# Fitting a helical minibinder to an AbiEii/AbiGii family toxin

The surface this binder covers is made of a loop and two helical stretches of its target, a nucleotidyl transferase of the AbiEii/AbiGii toxin family from Alphaproteobacteria. Nonpolar side chains lie there alongside charged ones and exposed backbone.

Target sequence: MFNTDELLSALDELGEAAVAAGERLDVAVYGGAALMLASNFRFSTEDVDIAEIGIPQPEWLDNAVLRIARSRNWSEDWLNDAVTFHLSSLATKRDHEIFGSFPRASIGDVGLTVSIPTADYMLALKLKAMRVNDPAKGATEIKDIRALLQVTGISTVDRAIHCLAKFFPKSAAASEKQRFLLRNLFPELAGGNESQKSNRNAPRYPLRSGSRRAPGRDDFGR

The binder has 64 residues, forming two helices joined by a loop.

Starting sequence: MTREEFEEVERAFKRRARAFQKAFRRFDFDRSPEAIREFQEAAAKKLEYAEAYLKAREEYERSQ

In silico complex, binder last:
């Protein structure tokens, strides 16, 4: 388990390694790590799911990932691209936003640029996976989905399935089981209480000012 | 909270999570009113214990 500050520090070290190698890497981050970077409701994760690393991976990247893992006592697989097989073929760059570039404090070159999915795409990914069944991670998955439903303003099961359909139409077409799951684990979806979630402790995603943490990133002004 | 208190809350959640998982798999081939009721009851219990578990984990981690 690592927190947002530890994650940002690791991304700085990756960015420095890329600069030292004379390279530049652009990645999209998904899962719990993306929620940590983009939101005010997720504070720890065990790994970083990324996409857009080429095959084969550069040796400098493998060495940096291993060095970071050893120095921090993290899993050697803390940075991985397994999520690539689960991404939507319908998602585009418009379904992502640049989070920032690393190292953060550099006046000079940056080596790593990180993008994150929009709240809608993140919710669709969570609904596609529906890992709420996992005895170890299911509680956290329920909390994440609940927060994403509030952030996206989705207050009914039908709208949640519509969000899923934008990215995973085959999954949405066969959604009977997902509808029962949503009704029973997210009873708030029967009520339609979108307007009542604007309090000071309300979940936020893409409205978080992530650009203040990474130089040169534009504000999340859509 | 102590490690033992946290582990008891964690075990209670994991029992309900396994019961829910079983009811969810049954739903693949059994849509009877009894199976639906079992699913709904298991889901409600999982929600209750998930809230307690996440709260307890946060408190336990803070005390470390």
């Amino acid at each position: 388990m690592f927190n947002t500050d530890e994650l940002l520090s690791a991304l700085d070290e990756l960015g420095e390694a890329a600069v030292a190698a004379g390279e530049r890497l652009d990645v999209a981050v998904y899962g719990g790590a993306a929620l940590m970077l983009a939101s005010n409701f997720r504070f720890s994760t065990e790994d970083v799911d990324i996409a857009e690393i080429g095959i084969p991976q550069p040796e400098w990247l493998d060495n940096a990932v291993l060095r970071i893992a050893r120095s921090r006592n993290w899993s050697e697989d803390w940075l991985n691209d397994a999520v690539t097989f689960h991404l939507s073929s319908l998602a585009t760059k418009r379904d992502h936003e640049i989070f920032g570039s690393f190292p953060r404090a550099s006046i000079g070159d940056v080596g790593l640029t990180v993008s994150i999915p929009t709240a809608d795409y993140m919710l669709a990914l969570k609904l596609k996976a529906m890992r709420v069944n996992d005895p170890a991670k299911g509680a956290t998955e329920i909390k994440d989905i609940r927060a994403l439903l509030q952030v996206t303003g989705i207050s009914t099961v039908d709208r949640a399935i519509h969000c899923l359909a934008k990215f995973f139409p085959k999954s949405a077409a066969a959604s009977e089981k997902q509808r029962f799951l949503l009704r029973n684990l997210f009873p708030e979806l029967a009520g339609g209480n979108e307007s009542q979630k604007s309090n000071r402790n309300a979940p936020r995603y893409p409205l978080r000012s992530g650009s203040r943490r990474a130089p040169g990133r534009d504000d999340f002004g859509r | 909270m102590t490690r033992e208190e946290f582990e008891e809350v964690e075990r209670a959640f994991k029992r309900r999570a396994r019961a829910f998982q079983k009811a969810f798999r049954r739903f693949d081939f059994d849509r009877s009113p009894e199976a639906i009721r079992e699913f709904q009851e298991a889901a409600a219990k999982k929600l209750e214990y998930a809230e307690a578990y996440l709260k307890a984990r946060e408190e336990y981690e803070r005390s470390q």

The effect of each mutation on binding is judged by computer, so structures and outcomes alike are predictions, not measurements. Each trial starts from the best design so far and is compared with it. Residues numbered up to 64 below belong to the binder, and those above 130 to the target.

## Aromatic residues facing Leu181

The first trial makes the mutation Phe39→Tyr in the binder's second helix, where the phenylalanine rests against the target's Phe180, Leu181 and Asn184. Predicted affinity decreases sharply. The variant cannot be placed reliably on the target, so no contacts explain the result. The added hydroxyl may be hard to accommodate as this design sits.

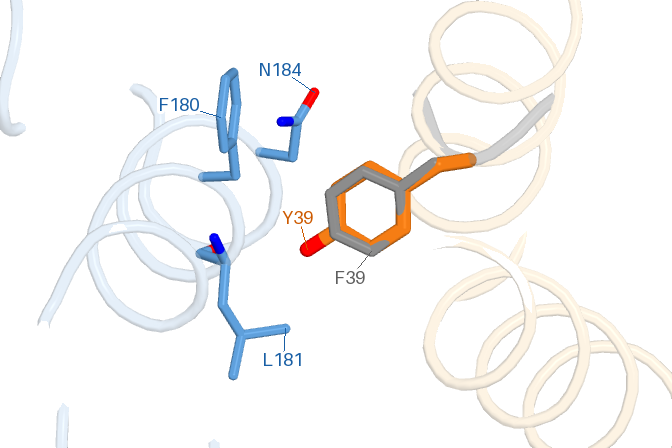
Phe39→Tyr overlaid on the earlier design's pose, with the old side chain gray, the new one orange, and target residues Phe180, Leu181 and Asn184 blue. Each close-up shows one of several predicted models, with close polar atoms joined by dashes; some don't hold up in repeat predictions, and the text doesn't count them.

The next trial pairs Phe20→Tyr with Arg57→Ala. Phe20, on the first helix, touches Asn133, Leu181 and Leu185, while Arg57, on the second, hydrogen-bonds to Thr140. Predicted binding is much weaker, again without a trustworthy model of the complex. Burying a hydroxyl or removing a hydrogen bond could each be costly, and this trial cannot separate them.

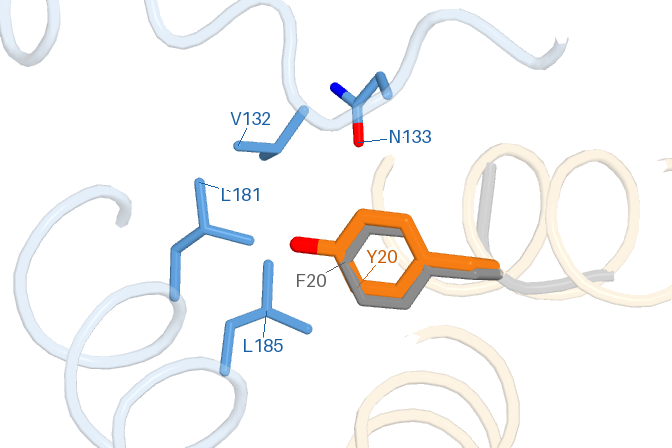
Phe20→Tyr overlaid on the earlier pose, with the target's Val132, Asn133, Leu181 and Leu185.

## Along the target's loop

Lys46, on the second helix, hydrogen-bonds to the backbone of the target's Val132. With Lys46→Tyr, predicted affinity increases greatly, and the mutation is carried forward. Tyrosine keeps the backbone bond and lays its ring against Val132 and Ile142. Doing both jobs probably outweighs the contacts lost elsewhere: Phe20 with Leu181, Phe27 with Lys177, and Tyr53 with Ala139.

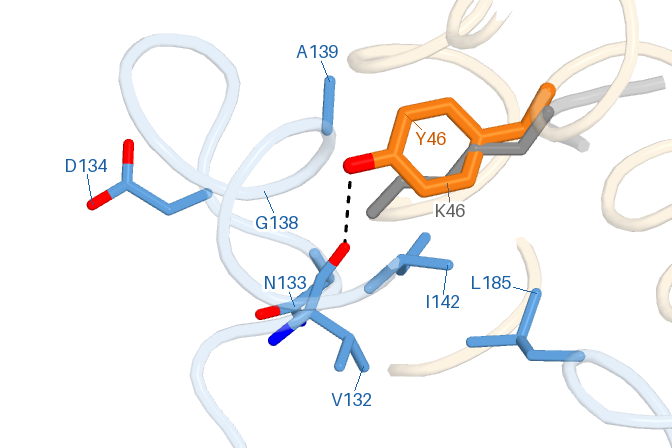
Lys46→Tyr among target residues including Val132, Asn133, Ile142 and Leu185.

Phe13→Trp enlarges a first-helix ring that leans on Ala139. Predicted binding is weaker, so Phe13 stays. The tryptophan still meets Ala139 and even adds a hydrogen bond to the backbone of Pro135, which leaves the decline unexplained. An extra hydrogen bond is no guarantee of a better interface.

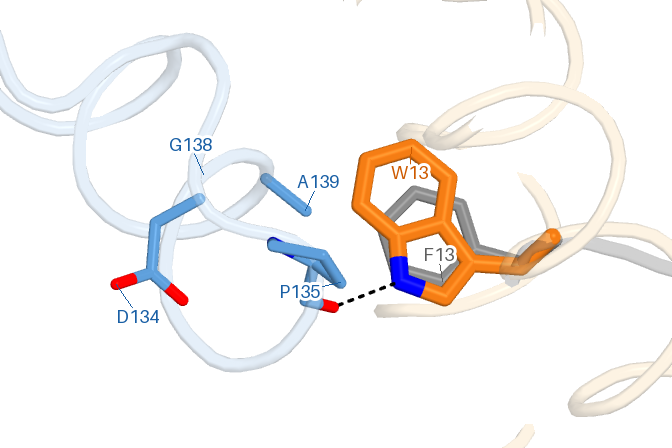
Phe13→Trp beside the target's Asp134, Pro135, Gly138 and Ala139.

## Against the target's helices

Ala43→Thr and Leu47→Met are tried together on the second helix. Ala43 only grazes Asn184 and Leu185, and Leu47 sits against Ile142 and Leu185. The pair brings a large decrease in predicted affinity and is dropped.

Thr43 now presses on Leu185, while Met47 contacts Ala139, Ile142 and Lys143. On the first helix, Phe20 trades Asn133 and Leu185 for Val132, and Phe13 leaves Ala139. Such scattered changes suggest that the whole binder shifts, though either mutation could be responsible.

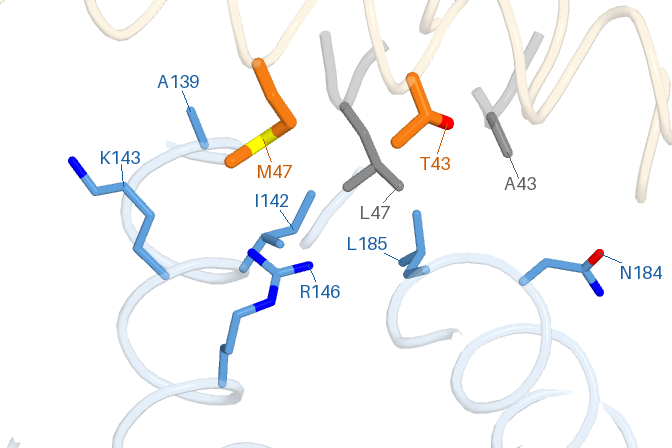
Ala43→Thr and Leu47→Met with the target's Ala139, Ile142, Lys143, Arg146, Asn184 and Leu185.

Asp28, near the end of the first helix, forms a salt bridge with Lys177. Asp28→Asn keeps its shape but removes its charge, and predicted affinity decreases. Asparagine still hydrogen-bonds to the lysine, so the charge itself appears to matter. The aspartate is retained.

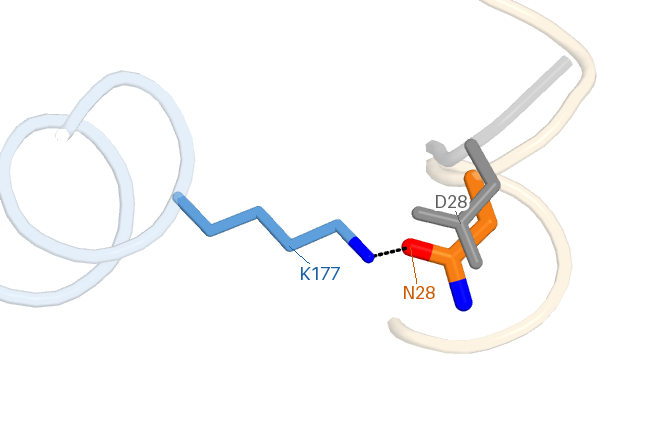
Asp28→Asn next to the target's Lys177.

Ala43→Leu changes only the alanine that skims Asn184 and Leu185. Predicted binding becomes far weaker. Leucine reaches Leu185, but Phe20 loses its hold on that residue, and both Phe13 and Ala50 part from Ala139. The larger side chain probably acts as a wedge between the proteins.

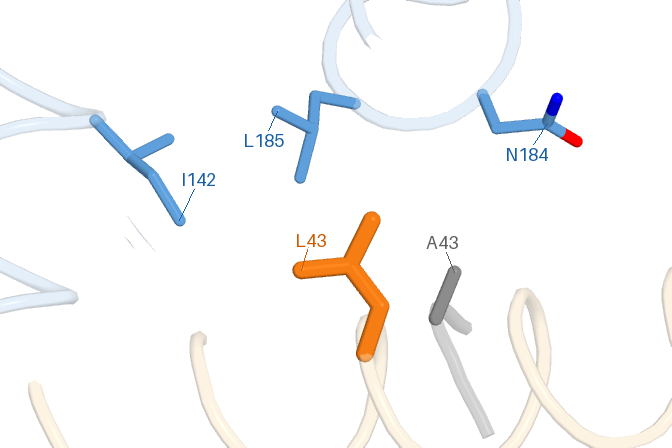
Ala43→Leu with the target's Ile142, Asn184 and Leu185.

## The second helix, from Ile142 outward

Tyr46→His puts a smaller, more polar ring where tyrosine bonds to the Val132 backbone and touches Val132 and Ile142. Predicted affinity is essentially unchanged, and Tyr46 remains. Histidine preserves the hydrogen bond but gives up the packing, while Phe20 regains Leu181 and Tyr53 regains Ala139. These changes may offset each other. Since lysine also makes the bond, a ring that can hydrogen-bond seems to be the useful feature.

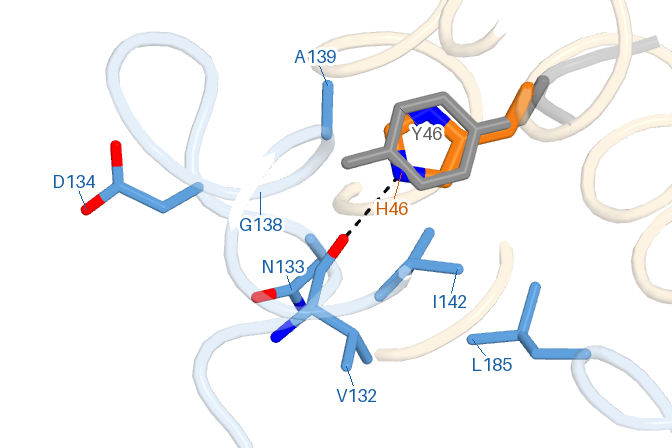
Tyr46→His among target residues including Val132, Asn133, Ala139 and Ile142.

One helical turn along, Ala50 touches the target's Ala139. Ala50→Val makes predicted binding stronger and joins the best design so far. Valine spans Ala139 and Ile142, plausibly filling nonpolar space that alanine leaves open. Elsewhere, Glu51 gains a salt bridge to Arg146, Tyr46 reaches Leu185 and Ile36 meets Phe180, while Leu47 releases Ile142 and Phe39 releases Leu181.

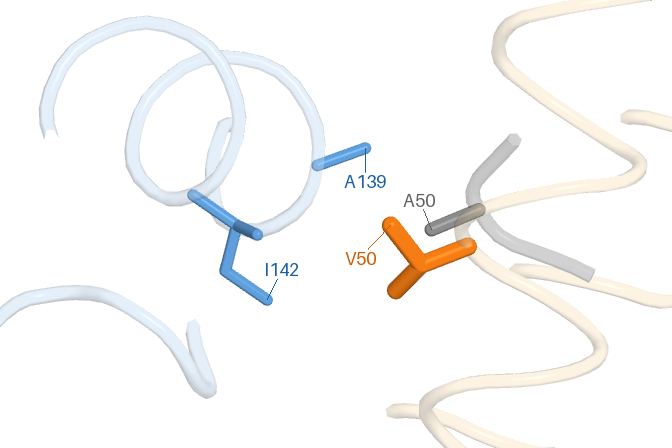
Ala50→Val facing the target's Ala139 and Ile142.

Ala35→Gly removes a methyl group early in the second helix, at a position with no lasting target contact. Predicted affinity increases, and the glycine is kept. It makes no steady contact either, and Ile36 slips off Phe180, so the contacts do not account for the gain. Glycine usually destabilizes helices, which makes this a result to generalize cautiously.

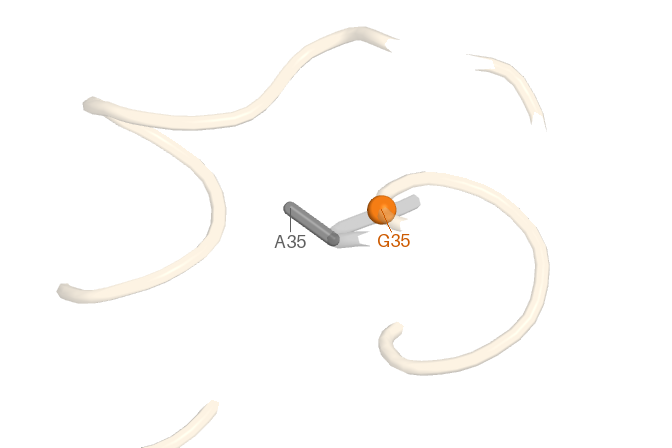
Ala35→Gly, with no target residue near enough to be drawn.

## The first helix and the binder's loop

Arg18 lies against Pro135 in the target's loop. Arg18→Lys leaves predicted binding about the same and is not adopted. Lysine touches the proline too, presumably because either side chain offers a run of nonpolar carbons beneath its charged tip.

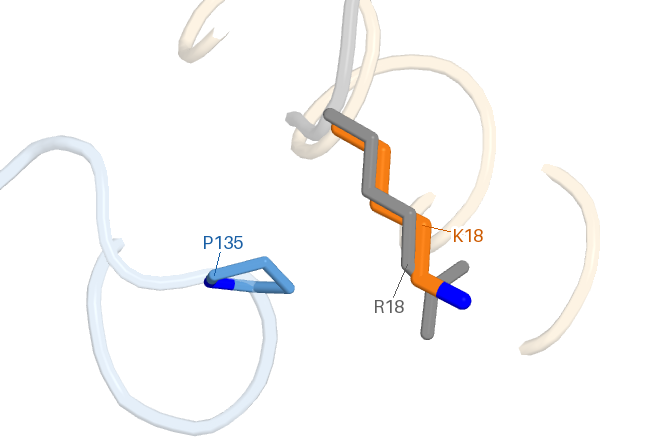
Arg18→Lys alongside the target's Pro135.

Phe20→Asp replaces the ring that covers Asn133, Leu181 and Leu185 with a short, charged group. Predicted affinity decreases. Aspartate finds no stable partner, Gln21 stops packing against Asn133, and Phe24 moves from Lys177 and Leu181 to Asn133. Ile36 and Phe39 pick up contacts, but apparently too little to compensate. A carboxylate is probably a poor match for the leucines, and Phe20 stays.

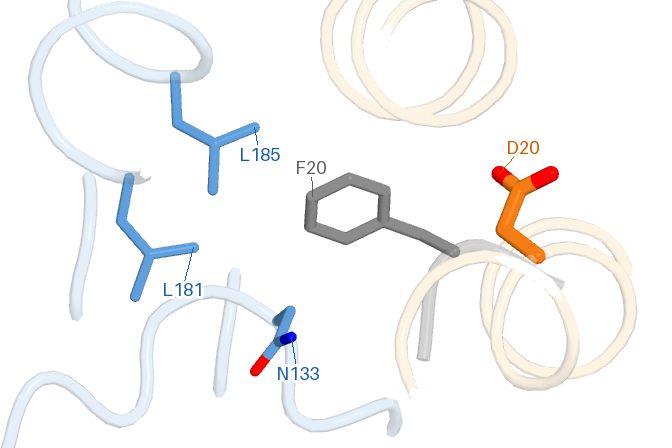
Phe20→Asp with the target's Asn133, Leu181 and Leu185.

In the binder's loop, Arg31 makes a salt bridge to Glu176. After Arg31→Asn, predicted binding is weaker. The shorter, neutral residue no longer holds the target, Phe20 loses Leu181, and Gln21 loses both its packing and its hydrogen bond with Asn133. The salt bridge may help seat the first helix as a whole, and it remains in the design.

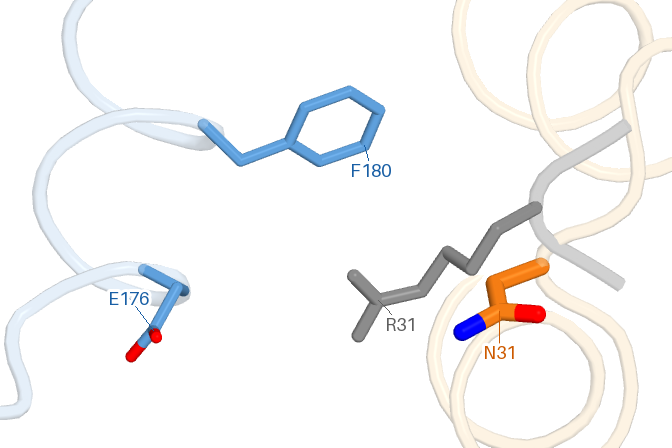
Arg31→Asn near the target's Glu176 and Phe180.

## Around Asn184

In the best design so far, Ala43 rests on Asn184. Ala43→Tyr puts a bulky ring there, and predicted affinity decreases steeply. No dependable bound arrangement emerges. Taken with leucine, and less directly with the trial containing threonine, this suggests there is little room beyond alanine's methyl group.

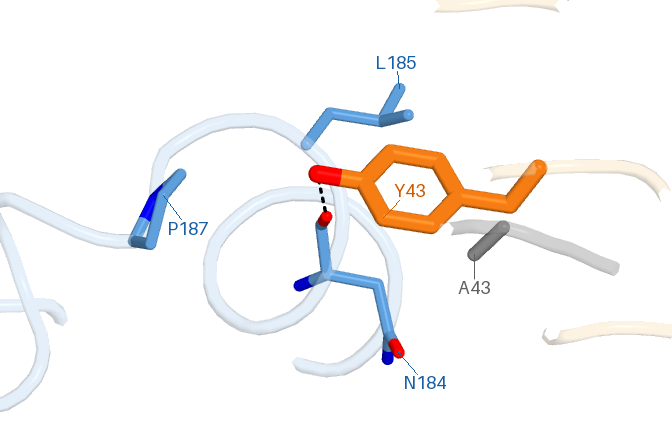
Ala43→Tyr with the target's Asn184, Leu185 and Pro187.

The next trial combines Phe13→Leu with Phe39→Tyr. Phe13 touches Ala139, and Phe39 now contacts Phe180 and Asn184. Predicted binding is stronger, and both mutations are carried forward.

Leu13 hardly reaches Ala139. Tyr39 keeps the ring's packing and adds hydrogen bonds to Asn184 and the backbone of Phe180. Those bonds offer a plausible explanation, but this trial alone cannot assign credit. The same tyrosine greatly weakens predicted binding in the starting design, so its effect seems to depend on the surrounding sequence, which may determine whether the hydroxyl finds partners.

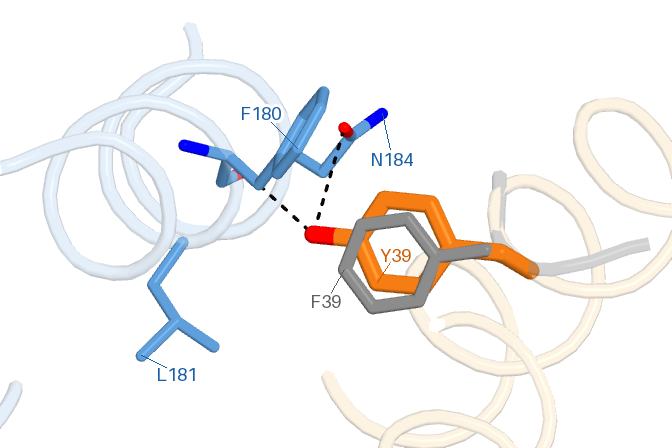
Phe39→Tyr with the target's Phe180, Leu181 and Asn184.

## The first helix beside Pro135, Lys177 and Ala139

Lys14→Ile exchanges a charged side chain lying on Pro135 for a branched, nonpolar one. Predicted affinity holds roughly steady, and Lys14 stays. Isoleucine makes the same contact, suggesting that lysine already supplies what the proline can use.

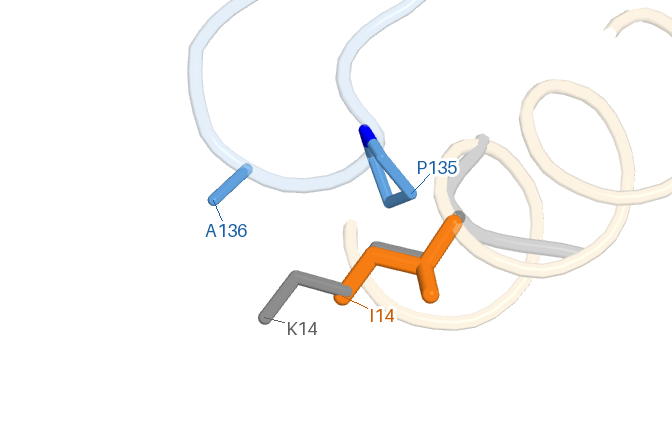
Lys14→Ile beside the target's Pro135 and Ala136.

Phe24 nestles against Lys177 and Leu181. Phe24→Asp makes no appreciable difference to predicted binding, so the phenylalanine is retained. Aspartate still touches Lys177 and forms a salt bridge with it, but leaves Leu181, and Tyr39 loses its bond to the Phe180 backbone. Unlike at position 20, the carboxylate finds a positive partner, which probably makes up for the losses.

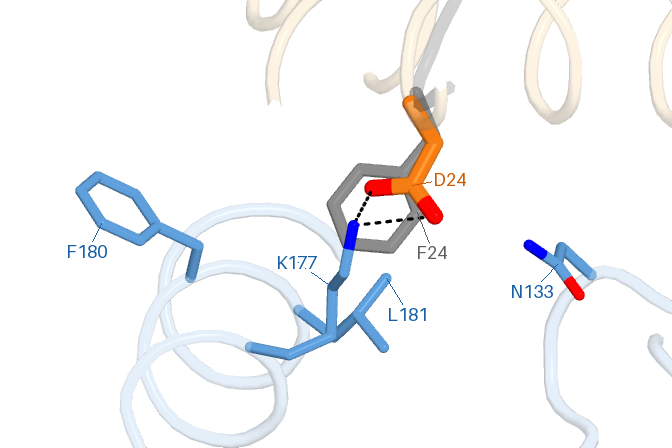
Phe24→Asp with the target's Asn133, Lys177, Phe180 and Leu181.

Leu13→Phe restores the original residue where leucine only brushes Ala139. Predicted affinity is about the same, and Leu13 stays. The ring settles back onto Ala139 to no clear effect. Because undoing this half of the earlier pair changes so little, Tyr39 is the likely source of that gain.

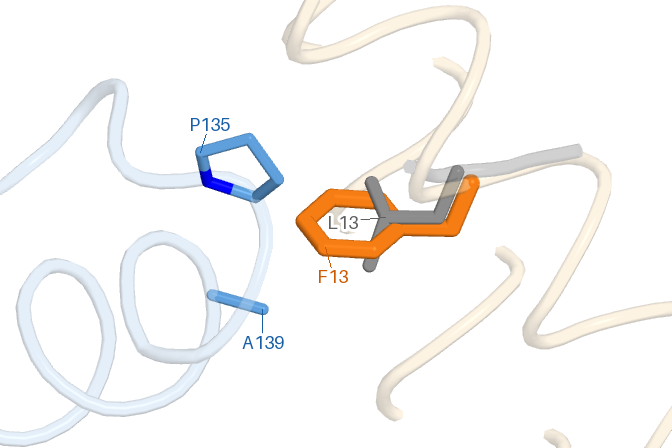
Leu13→Phe next to the target's Pro135 and Ala139.

## The whole interface

The best design overall carries Phe13→Leu, Ala35→Gly, Phe39→Tyr, Lys46→Tyr and Ala50→Val. Its predicted binding is much stronger than that of the starting design, and its interface is modelled with confidence.

Final sequence: MTREEFEEVERALKRRARAFQKAFRRFDFDRSPEGIREYQEAAAKYLEYVEAYLKAREEYERSQ

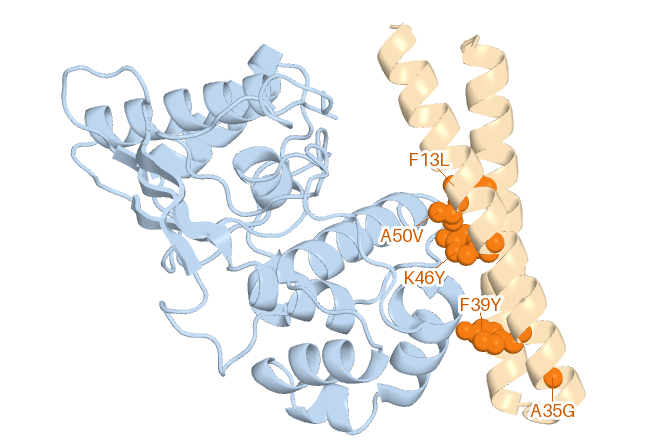
The final complex, with the target pale blue, the binder pale orange, and side chains that differ from the start as orange spheres.

The predictions favor a binder that matches side-chain size to the available space along its second helix. Position 46 does well with a ring that hydrogen-bonds to the Val132 backbone, either tyrosine or histidine. Position 50 prefers valine to alanine against Ala139 and Ile142, whereas position 43 is best left as alanine. Tyrosine suits position 39 in a setting where it can bond to Asn184 and the Phe180 backbone. Glycine is favored at 35, for no evident reason.

On the rest of the binder, the predictions favor phenylalanine at 20 over Leu181 and Leu185, a negative charge at 28 for Lys177, and arginine at 31 for Glu176. Positions 14 and 18 tolerate the alternatives tried beside Pro135, position 24 accepts phenylalanine or aspartate, and position 13 takes leucine or phenylalanine. They argue against bulk at 43, tryptophan at 13, aspartate at 20, and neutralizing the charges at 28 and 31.